# Lecture Notes: An Antibody Fv against a Flavin Reductase

The target is a flavin reductase from Plantactinospora sp. KBS50, possibly one domain of it: MLRRRNGTTVHRAYHVPLRPTWLCRICAAPWPCGSAKLALLAGHGRDQISLMMTLAHYLHEALYDLAEVCGPHAPAPQRLHARFLGWVTRPHRQPRGRAP

The starting design is an antibody Fv, with residues numbered sequentially along VH and along VL: VH: EVQLQQSGPELVQPGASVKISCKTSGYNFRFHYHHWVKQSHGKSLEWIGGIVPLLEKDSYKQSFKDKATLTVDKSSSTAYMELNSLTSEDSAVYYCATLEYIYWGQGTLVTVSA VL: DILLTQSPAILSVSPGERVSFSCRASQSVGNDLHWFQQRINGSPRLLIEYASLLQSGIPSRFSGSGSGTDFTLTINSVESEDIADYYCQQTRSTHTTFGSGTKLEIK

Backbone model:
Amino acid sequence: MLRRRNGTTVHRAYHVPLRPTWLCRICAAPWPCGSAKLALLAGHGRDQISLMMTLAHYLHEALYDLAEVCGPHAPAPQRLHARFLGWVTRPHRQPRGRAP
Amino acid sequence: EVQLQQSGPELVQPGASVKISCKTSGYNFRFHYHHWVKQSHGKSLEWIGGIVPLLEKDSYKQSFKDKATLTVDKSSSTAYMELNSLTSEDSAVYYCATLEYIYWGQGTLVTVSA
Amino acid sequence: DILLTQSPAILSVSPGERVSFSCRASQSVGNDLHWFQQRINGSPRLLIEYASLLQSGIPSRFSGSGSGTDFTLTINSVESEDIADYYCQQTRSTHTTFGSGTKLEIK
């Protein structure tokens, strides 16, 4: 997303993956980074199925990209599954029975 | 076979600078972050920063922004960290690590003489 | 920065005992919590990634559990080679941090 500042175009920084490395363009952490996870949760609301499908699609693309660029040192599929989906399999739950 | 070989120990005077190398082999150097971690004697590990060679994109812990400079030489697959204005508080073992912290260098002891 | 507090600072156990290491985060880190071993004069060694994923080559007596703010590393039956310092690490935030560490001693 581009934003103009003082008559010049300034690229607005988003925590999105840099392909084919799948590192965060902003913080350099393996994507999804913490900020990206927050953005994904906000963008999908309570729709855990939509979130899981989006992340499964990204995992699929990352598997191919990382196999190509890393060769024998590509992360194992189980490690990538934990990275992309493992934080959602224990989804955010609102506390029940708690007073505000 | 992934290898990270760091430069040898350094004994330096206060106020000087030192540049530590981390020579790598056995993987695609350009596509991975290379992290630098400080460990003072008897203390925990402290992340300094990291750099990805493809973009020459660096990131630093705030407390190290004016202390450390990370660079890479893509032609030799070597990562560097320069520490400036050394004080006794900079005496530590410094590690490089890559592939999401799976592989670590052997460490480089920096001793700042009194 | 996210503070990781490890307790206790020192664990002293006999060979064959089950031991657990605690790591508590100052805010939720989801599953972005990893465990390292560091033997005397050695480099850190990754044991557990993403709270519970055992790294290749690590003995099955090691396991990890937890999510959010409370995490545990467990050794089922401690062996003498397990004498080391153990650290947790979070990668949830932009700037990774390590815990204060727990020293494992064998009686």

Every structure here is a computed model, and every statement about binding is a prediction drawn from such models, not a laboratory measurement.

## CDR-H3, CDR-H1 and the First Light-Chain Contacts

The first design combined VH L99E + VL Y50W, with the starting Fv as the incumbent. For this variant, the predicted binding affinity declined sharply. VH L99, in CDR-H3, had only grazed target R79, and the glutamate made similarly slight contact with H73 and R79. In CDR-L2, W50 kept Y50's packing against target A82 and R83. Elsewhere, VL N31 lost its hydrogen bond to the backbone of A82, and VL R92 lost its backbone pairing with G34. These losses fit the decline, but the contacts do not show which replacement caused them. The starting Fv remained the incumbent.

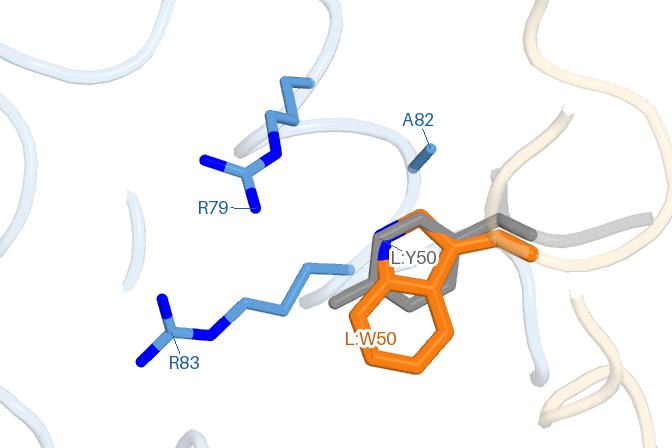
Close-up of VL Y50W with target residues R79, A82 and R83; the old side chain is gray, the new one orange and the target blue. In every panel, a dashed line is a polar contact in that particular model; the text goes by what most predictions agree on, which may be fewer bonds.

The next design carried VH Y27T + VL T94H. Once both replacements were considered, binding to the target was expected to stay level with the incumbent. VH Y27, in CDR-H1, had made only slight contact with target H73, and T27 made no lasting contact. In CDR-L3, H94 packed against target C27 as T94 had. Little contact was at stake at either position, which probably explains the small effect. Neither replacement was carried forward.

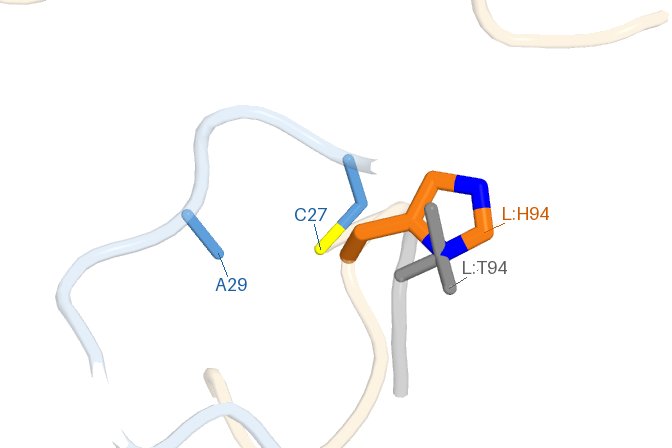
Close-up of VL T94H with target residues C27 and A29.

VH F31V + VL G30L followed. Given this pair, the variant was expected to surpass the incumbent in binding the target. In CDR-H1, F31 had packed on target T21 and V69; the smaller valine kept T21 but gave up V69. In CDR-L1, G30 had touched nothing steadily, whereas L30 packed on target K37 and W87. VH K57 also gained packing on A28. The new hydrophobic surface at VL 30 is a plausible source of the gain, though the pair was not separated. Both replacements were carried forward.

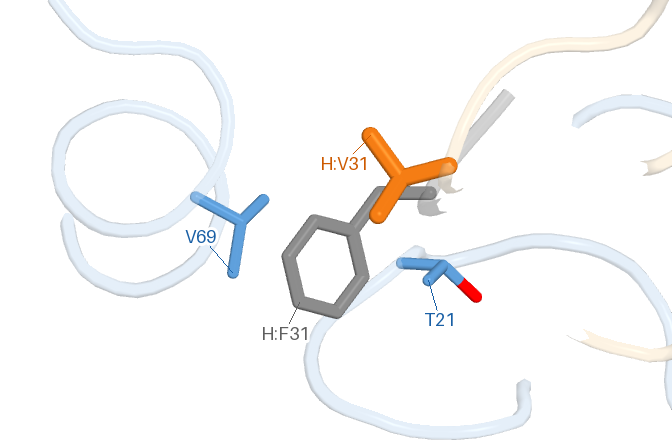
Close-up of VH F31V with target residues T21 and V69.

## CDR-H2 and the Surroundings of R79

VH V52I + VL L53N came next. According to the structural model, this pair decreased binding to the target. In CDR-H2, V52 had packed on target L23, while I52 only brushed against it. In CDR-L2, L53 had packed on target Q78 and R79; N53 packed on A82 instead. Both positions lost hydrophobic contact, and the polar asparagine was probably a poor substitute for leucine. The incumbent kept V52 and L53.

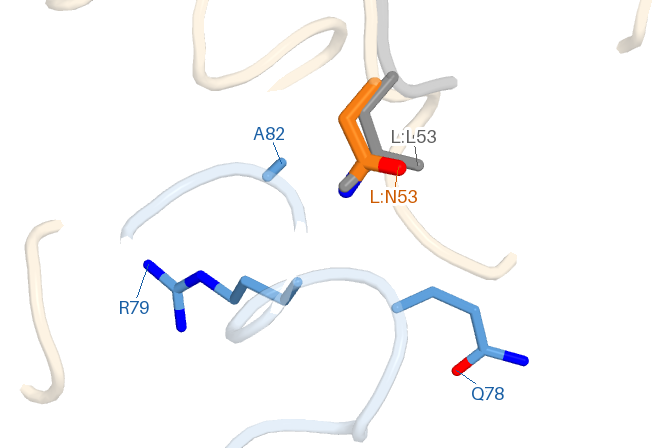
Close-up of VL L53N with target residues Q78, R79 and A82.

VH Y33R + VL Y50W brought the tryptophan back with a different partner. For this variant, the predicted binding affinity held steady. In CDR-H1, Y33 had packed on target A28; R33 packed on A28 and A29 and added a hydrogen bond to the backbone of A28. W50 again covered target A82 and R83. VH K57 gained packing on I26, but VH E100 lost its salt bridge with R79. The gains and the lost charge pair may have offset each other. The incumbent was unchanged, but W50 had now appeared without a large decline, which casts more suspicion on L99E in the first design.

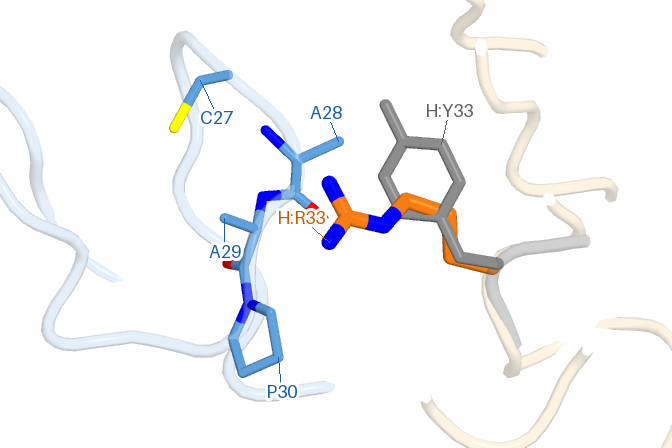
Close-up of VH Y33R with target residues C27, A28, A29 and P30.

The next design changed two heavy-chain loops with VH V52L + I102D. Once these replacements were considered, binding to the target was expected to increase relative to the incumbent. In CDR-H2, L52 kept V52's packing on target L23. In CDR-H3, I102 had packed on target R79, and D102 formed a salt bridge with it, while VH E100 lost its own. The acid at 102 probably suited the positive charge of R79 better than isoleucine did, although V52L may have contributed. Both replacements were carried forward.

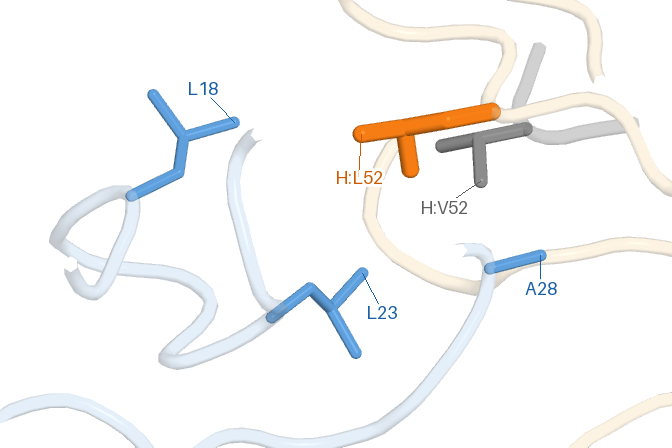
Close-up of VH V52L with target residues L18, L23 and A28.

## CDR-L1, CDR-H1 and the Helix at G34

VH L54I + VL L30I exchanged two leucines for their isomer. Given this pair, the variant was expected to fall short of the incumbent in binding the target. In CDR-H2, L54 had barely met target T21, and I54 met nothing steadily. In CDR-L1, I30 kept L30's packing on target K37 and W87 and added L38. The listed contacts do not explain the decline, since the larger change was a gain. The incumbent retained both leucines.

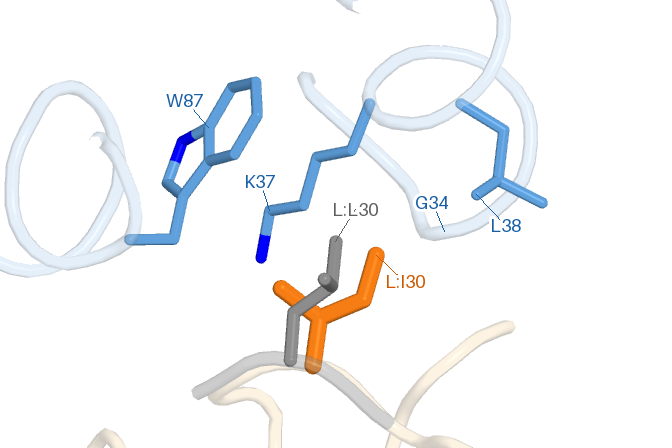
Close-up of VL L30I with target residues G34, K37, L38 and W87.

VH H32I + VL Y50M was tried next. According to the structural model, this pair decreased binding to the target. In CDR-H1, H32 had lightly touched target L23 and C70, and I32 had no steady contact. M50 still packed on target A82 and R83, but the whole binding pose shifted. VH Y101 gained packing on P75 and VH Y103 a hydrogen bond to H73, while the VH D102 salt bridge with R79 and the VL N31 hydrogen bond to the backbone of A82 were lost. The losses may have outweighed the gains, but neither replacement can be singled out. The incumbent stood.

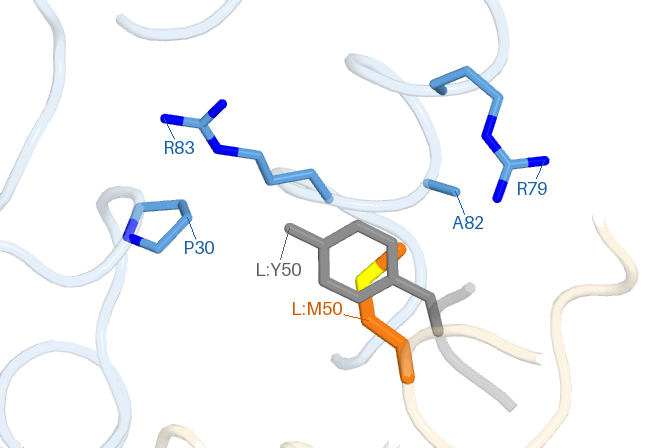
Close-up of VL Y50M with target residues P30, R79, A82 and R83.

VH Y33T + VL R92F altered one residue in each chain. For this variant, the predicted binding affinity improved. In CDR-H1, Y33 had packed on target L23 and A28 and hydrogen-bonded to the backbone of C27; T33 kept only a hydrogen bond, now to the backbone of A28. In CDR-L3, F92 preserved R92's backbone pairing with G34 and its packing there, and added packing on target L38. Exchanging a charged side chain for an aromatic one beside a leucine is a likely contributor, but the pair was tested together. Both replacements were carried forward.

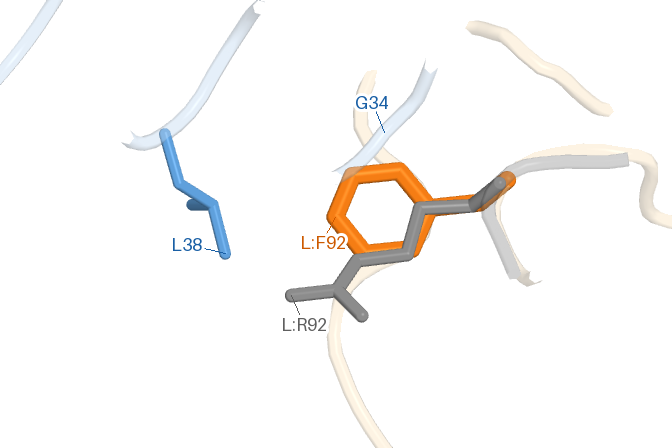
Close-up of VL R92F with target residues G34 and L38.

## The H73 Loop and the K37 Side Chain

VH G26A + VL F92W enlarged two side chains. Once these replacements were considered, binding to the target was expected to stay level with the incumbent. In CDR-H1, G26 had made a backbone hydrogen bond to target H73, which A26 reduced to a faint contact. VH Y27 gained packing on V69, C70 and G71. W92 kept F92's contacts with target G34 and L38 and added K37. The new packing may have balanced the lost hydrogen bond. The incumbent kept G26 and F92.

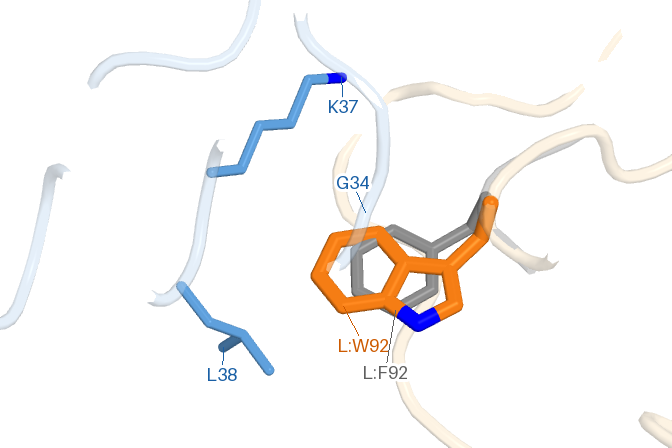
Close-up of VL F92W with target residues G34, K37 and L38.

VH Y27F + VL L30S was the next pair. Given these replacements, the variant was expected to equal the incumbent in binding the target. F27 packed on target H73 just as Y27 had, so the tyrosine's hydroxyl was probably of little importance there. In CDR-L1, S30 traded L30's packing on target K37 and W87 for a hydrogen bond to K37. Neither replacement was carried forward.

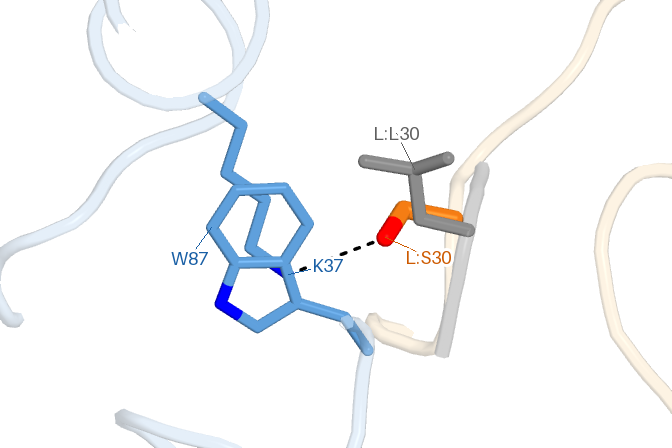
Close-up of VL L30S with target residues K37 and W87.

VL D32P + F92W kept both replacements in the light chain. According to the structural model, this pair decreased binding to the target. In CDR-L1, D32 had formed a salt bridge with target K37, and P32 scarcely touched that residue. W92 kept F92's backbone hydrogen bond with G34 and its packing on G34 and L38. Since W92 had held level beside G26A, the lost charge pair at D32 is the likelier cause. The incumbent kept D32 and F92.

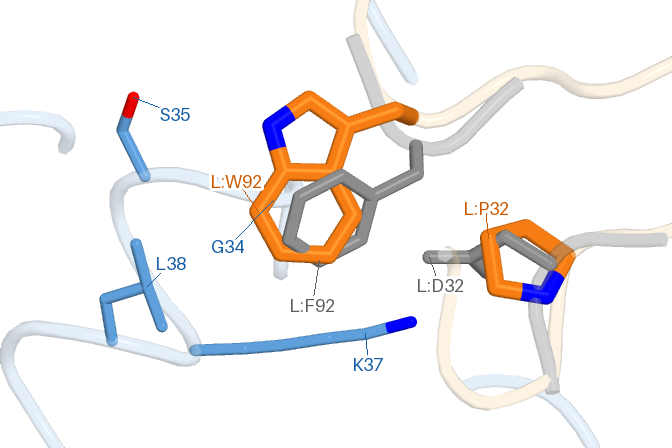
Close-up of VL D32P and F92W with target residues G34, S35, K37 and L38.

VH D102Y + VL N31Q removed several polar contacts. For this variant, the predicted binding affinity held steady. In CDR-H3, D102 had formed a salt bridge with target R79, and Y102 made no lasting contact. In CDR-L1, N31 had hydrogen-bonded to K37 and to the backbone of A82 while packing on W87; Q31 kept only the packing. The contacts do not explain why so many losses cost so little. The incumbent was unchanged.

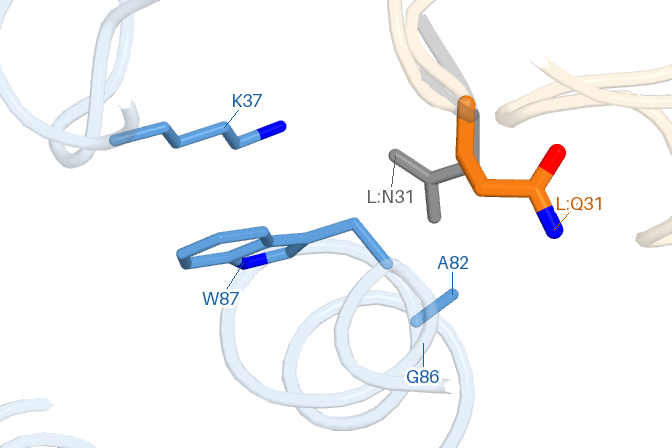
Close-up of VL N31Q with target residues K37, A82, G86 and W87.

VH G26T + VL N31D revisited two positions. Once these replacements were considered, binding to the target was expected to stay level with the incumbent. T26 lost G26's backbone hydrogen bond to target H73, though VH Y27 gained packing on C70, G71 and P72. D31 formed salt bridges with target K37 and R90, packed on W87 and R90, and hydrogen-bonded to the backbone of W87, but N31's bond to the backbone of A82 was gone and VL L30 lost W87. The added acid suited the basic residues, yet probably gained no more than the other changes cost. Neither replacement was carried forward.

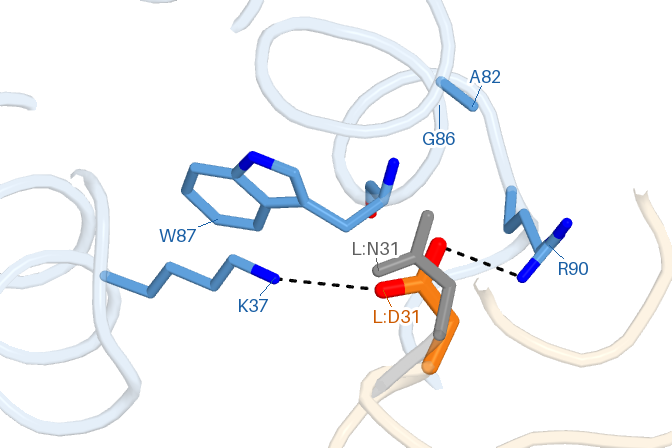
Close-up of VL N31D with target residues K37, A82, G86, W87 and R90.

## CDR-L2 and the Neighboring Loops

VH T33N + VL Y50K followed. Given this pair, the variant was expected to equal the incumbent in binding the target. N33 kept T33's hydrogen bond to the backbone of target A28. K50 kept Y50's packing on A82 and R83, but placed a positive charge near target K37. VH K57 gained packing on C27, while VH L55 lost L18. The retained packing may have offset the like charges. The incumbent kept T33 and Y50.

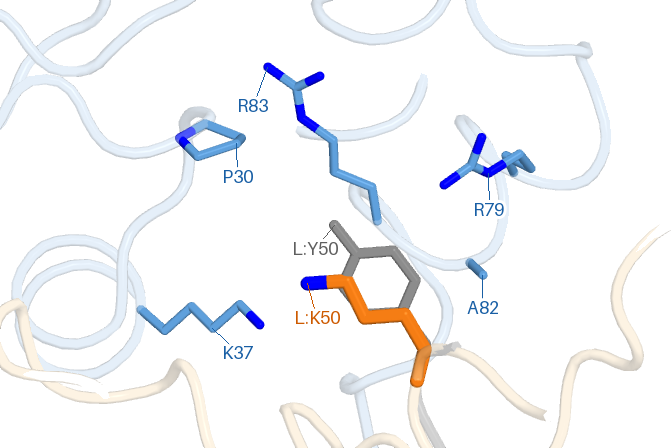
Close-up of VL Y50K with target residues P30, K37, R79, A82 and R83.

VL D32E + Q55P stayed within the light chain. According to the structural model, this pair left binding to the target unaffected. E32 preserved D32's salt bridge with target K37, although VL N31 lost its hydrogen bond to that lysine. In CDR-L2, Q55 had only skimmed target R79, and P55 had no steady contact. Retaining the negative charge at 32 probably mattered more than its exact length. The incumbent kept D32 and Q55.

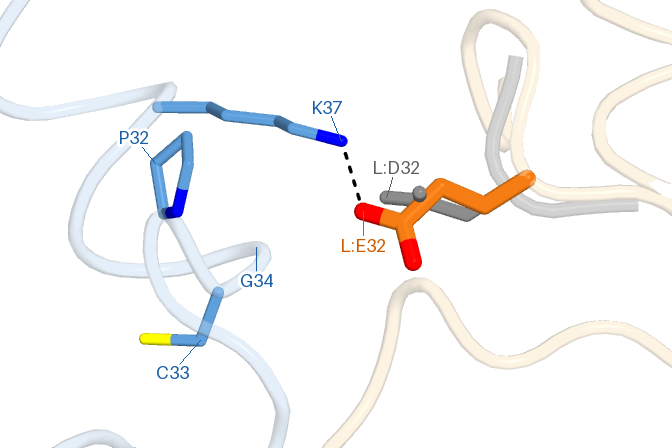
Close-up of VL D32E with target residues P32, C33, G34 and K37.

VL Q55A + T94G trimmed two side chains. For this variant, the predicted binding affinity held steady. A55 lost Q55's slight contact with target R79, and G94 reduced T94's packing on target C27 to a light touch. Both original contacts were small, which probably explains the modest effect. The incumbent was retained.

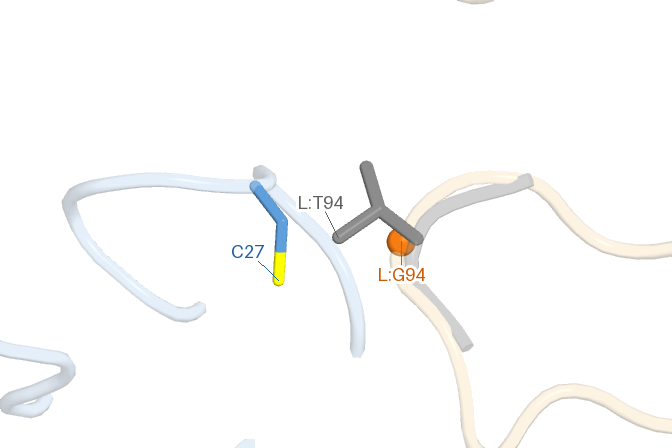
Close-up of VL T94G with target residue C27.

## The Complete Design

The best design overall carried VH F31V + Y33T + V52L + I102D and VL G30L + R92F. Its binding was predicted to be far better than that of the starting Fv, with a confidently modelled interface.

Best design, VH and VL: VH: EVQLQQSGPELVQPGASVKISCKTSGYNFRVHTHHWVKQSHGKSLEWIGGILPLLEKDSYKQSFKDKATLTVDKSSSTAYMELNSLTSEDSAVYYCATLEYDYWGQGTLVTVSA VL: DILLTQSPAILSVSPGERVSFSCRASQSVLNDLHWFQQRINGSPRLLIEYASLLQSGIPSRFSGSGSGTDFTLTINSVESEDIADYYCQQTFSTHTTFGSGTKLEIK

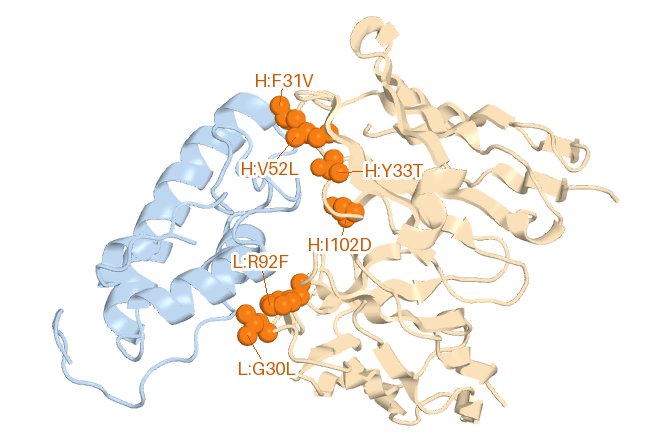
The whole final complex, with the target in pale blue, the binder in pale orange and the side chains that differ from the start as orange spheres.

## What This Target Wants from a Binder

The predictions favor acids opposite the target's basic residues. The clearest case is VL 32, where aspartate or glutamate paired with K37 and proline accompanied a decline. VH D102 paired with R79 in an improved design, but tyrosine there later held level beside N31Q, so that salt bridge looks helpful rather than essential.

They also favor hydrophobic side chains at several positions. Leucine at VH 52 met L23, and an aromatic residue at VL 92 met G34 and L38, with phenylalanine and tryptophan both workable. Leucine at VL 53 covered Q78 and R79, and its exchange for asparagine is best avoided, though V52I shared that decline. At VH 31, compact valine sufficed against T21 and V69. Leucine at VL 30 joined an improvement, yet serine held level, so its benefit is uncertain.

At VH 33, a small polar residue able to hydrogen-bond to the backbone of A28 served well. VL 31 tolerated asparagine, glutamine and aspartate near K37 and W87. VL 50 accepted tyrosine, tryptophan or lysine over A82 and R83; methionine appeared only in a declining pair. VH 26 and 27 and VL 55 and 94 were forgiving in the pairs tested.

The strongest warning concerns glutamate at VH 99, present in the steepest predicted decline, though never tested alone. Other modelled contacts, such as VH N28 with the backbone of V69 and VL E49 with R79, were never varied, so their importance remains open.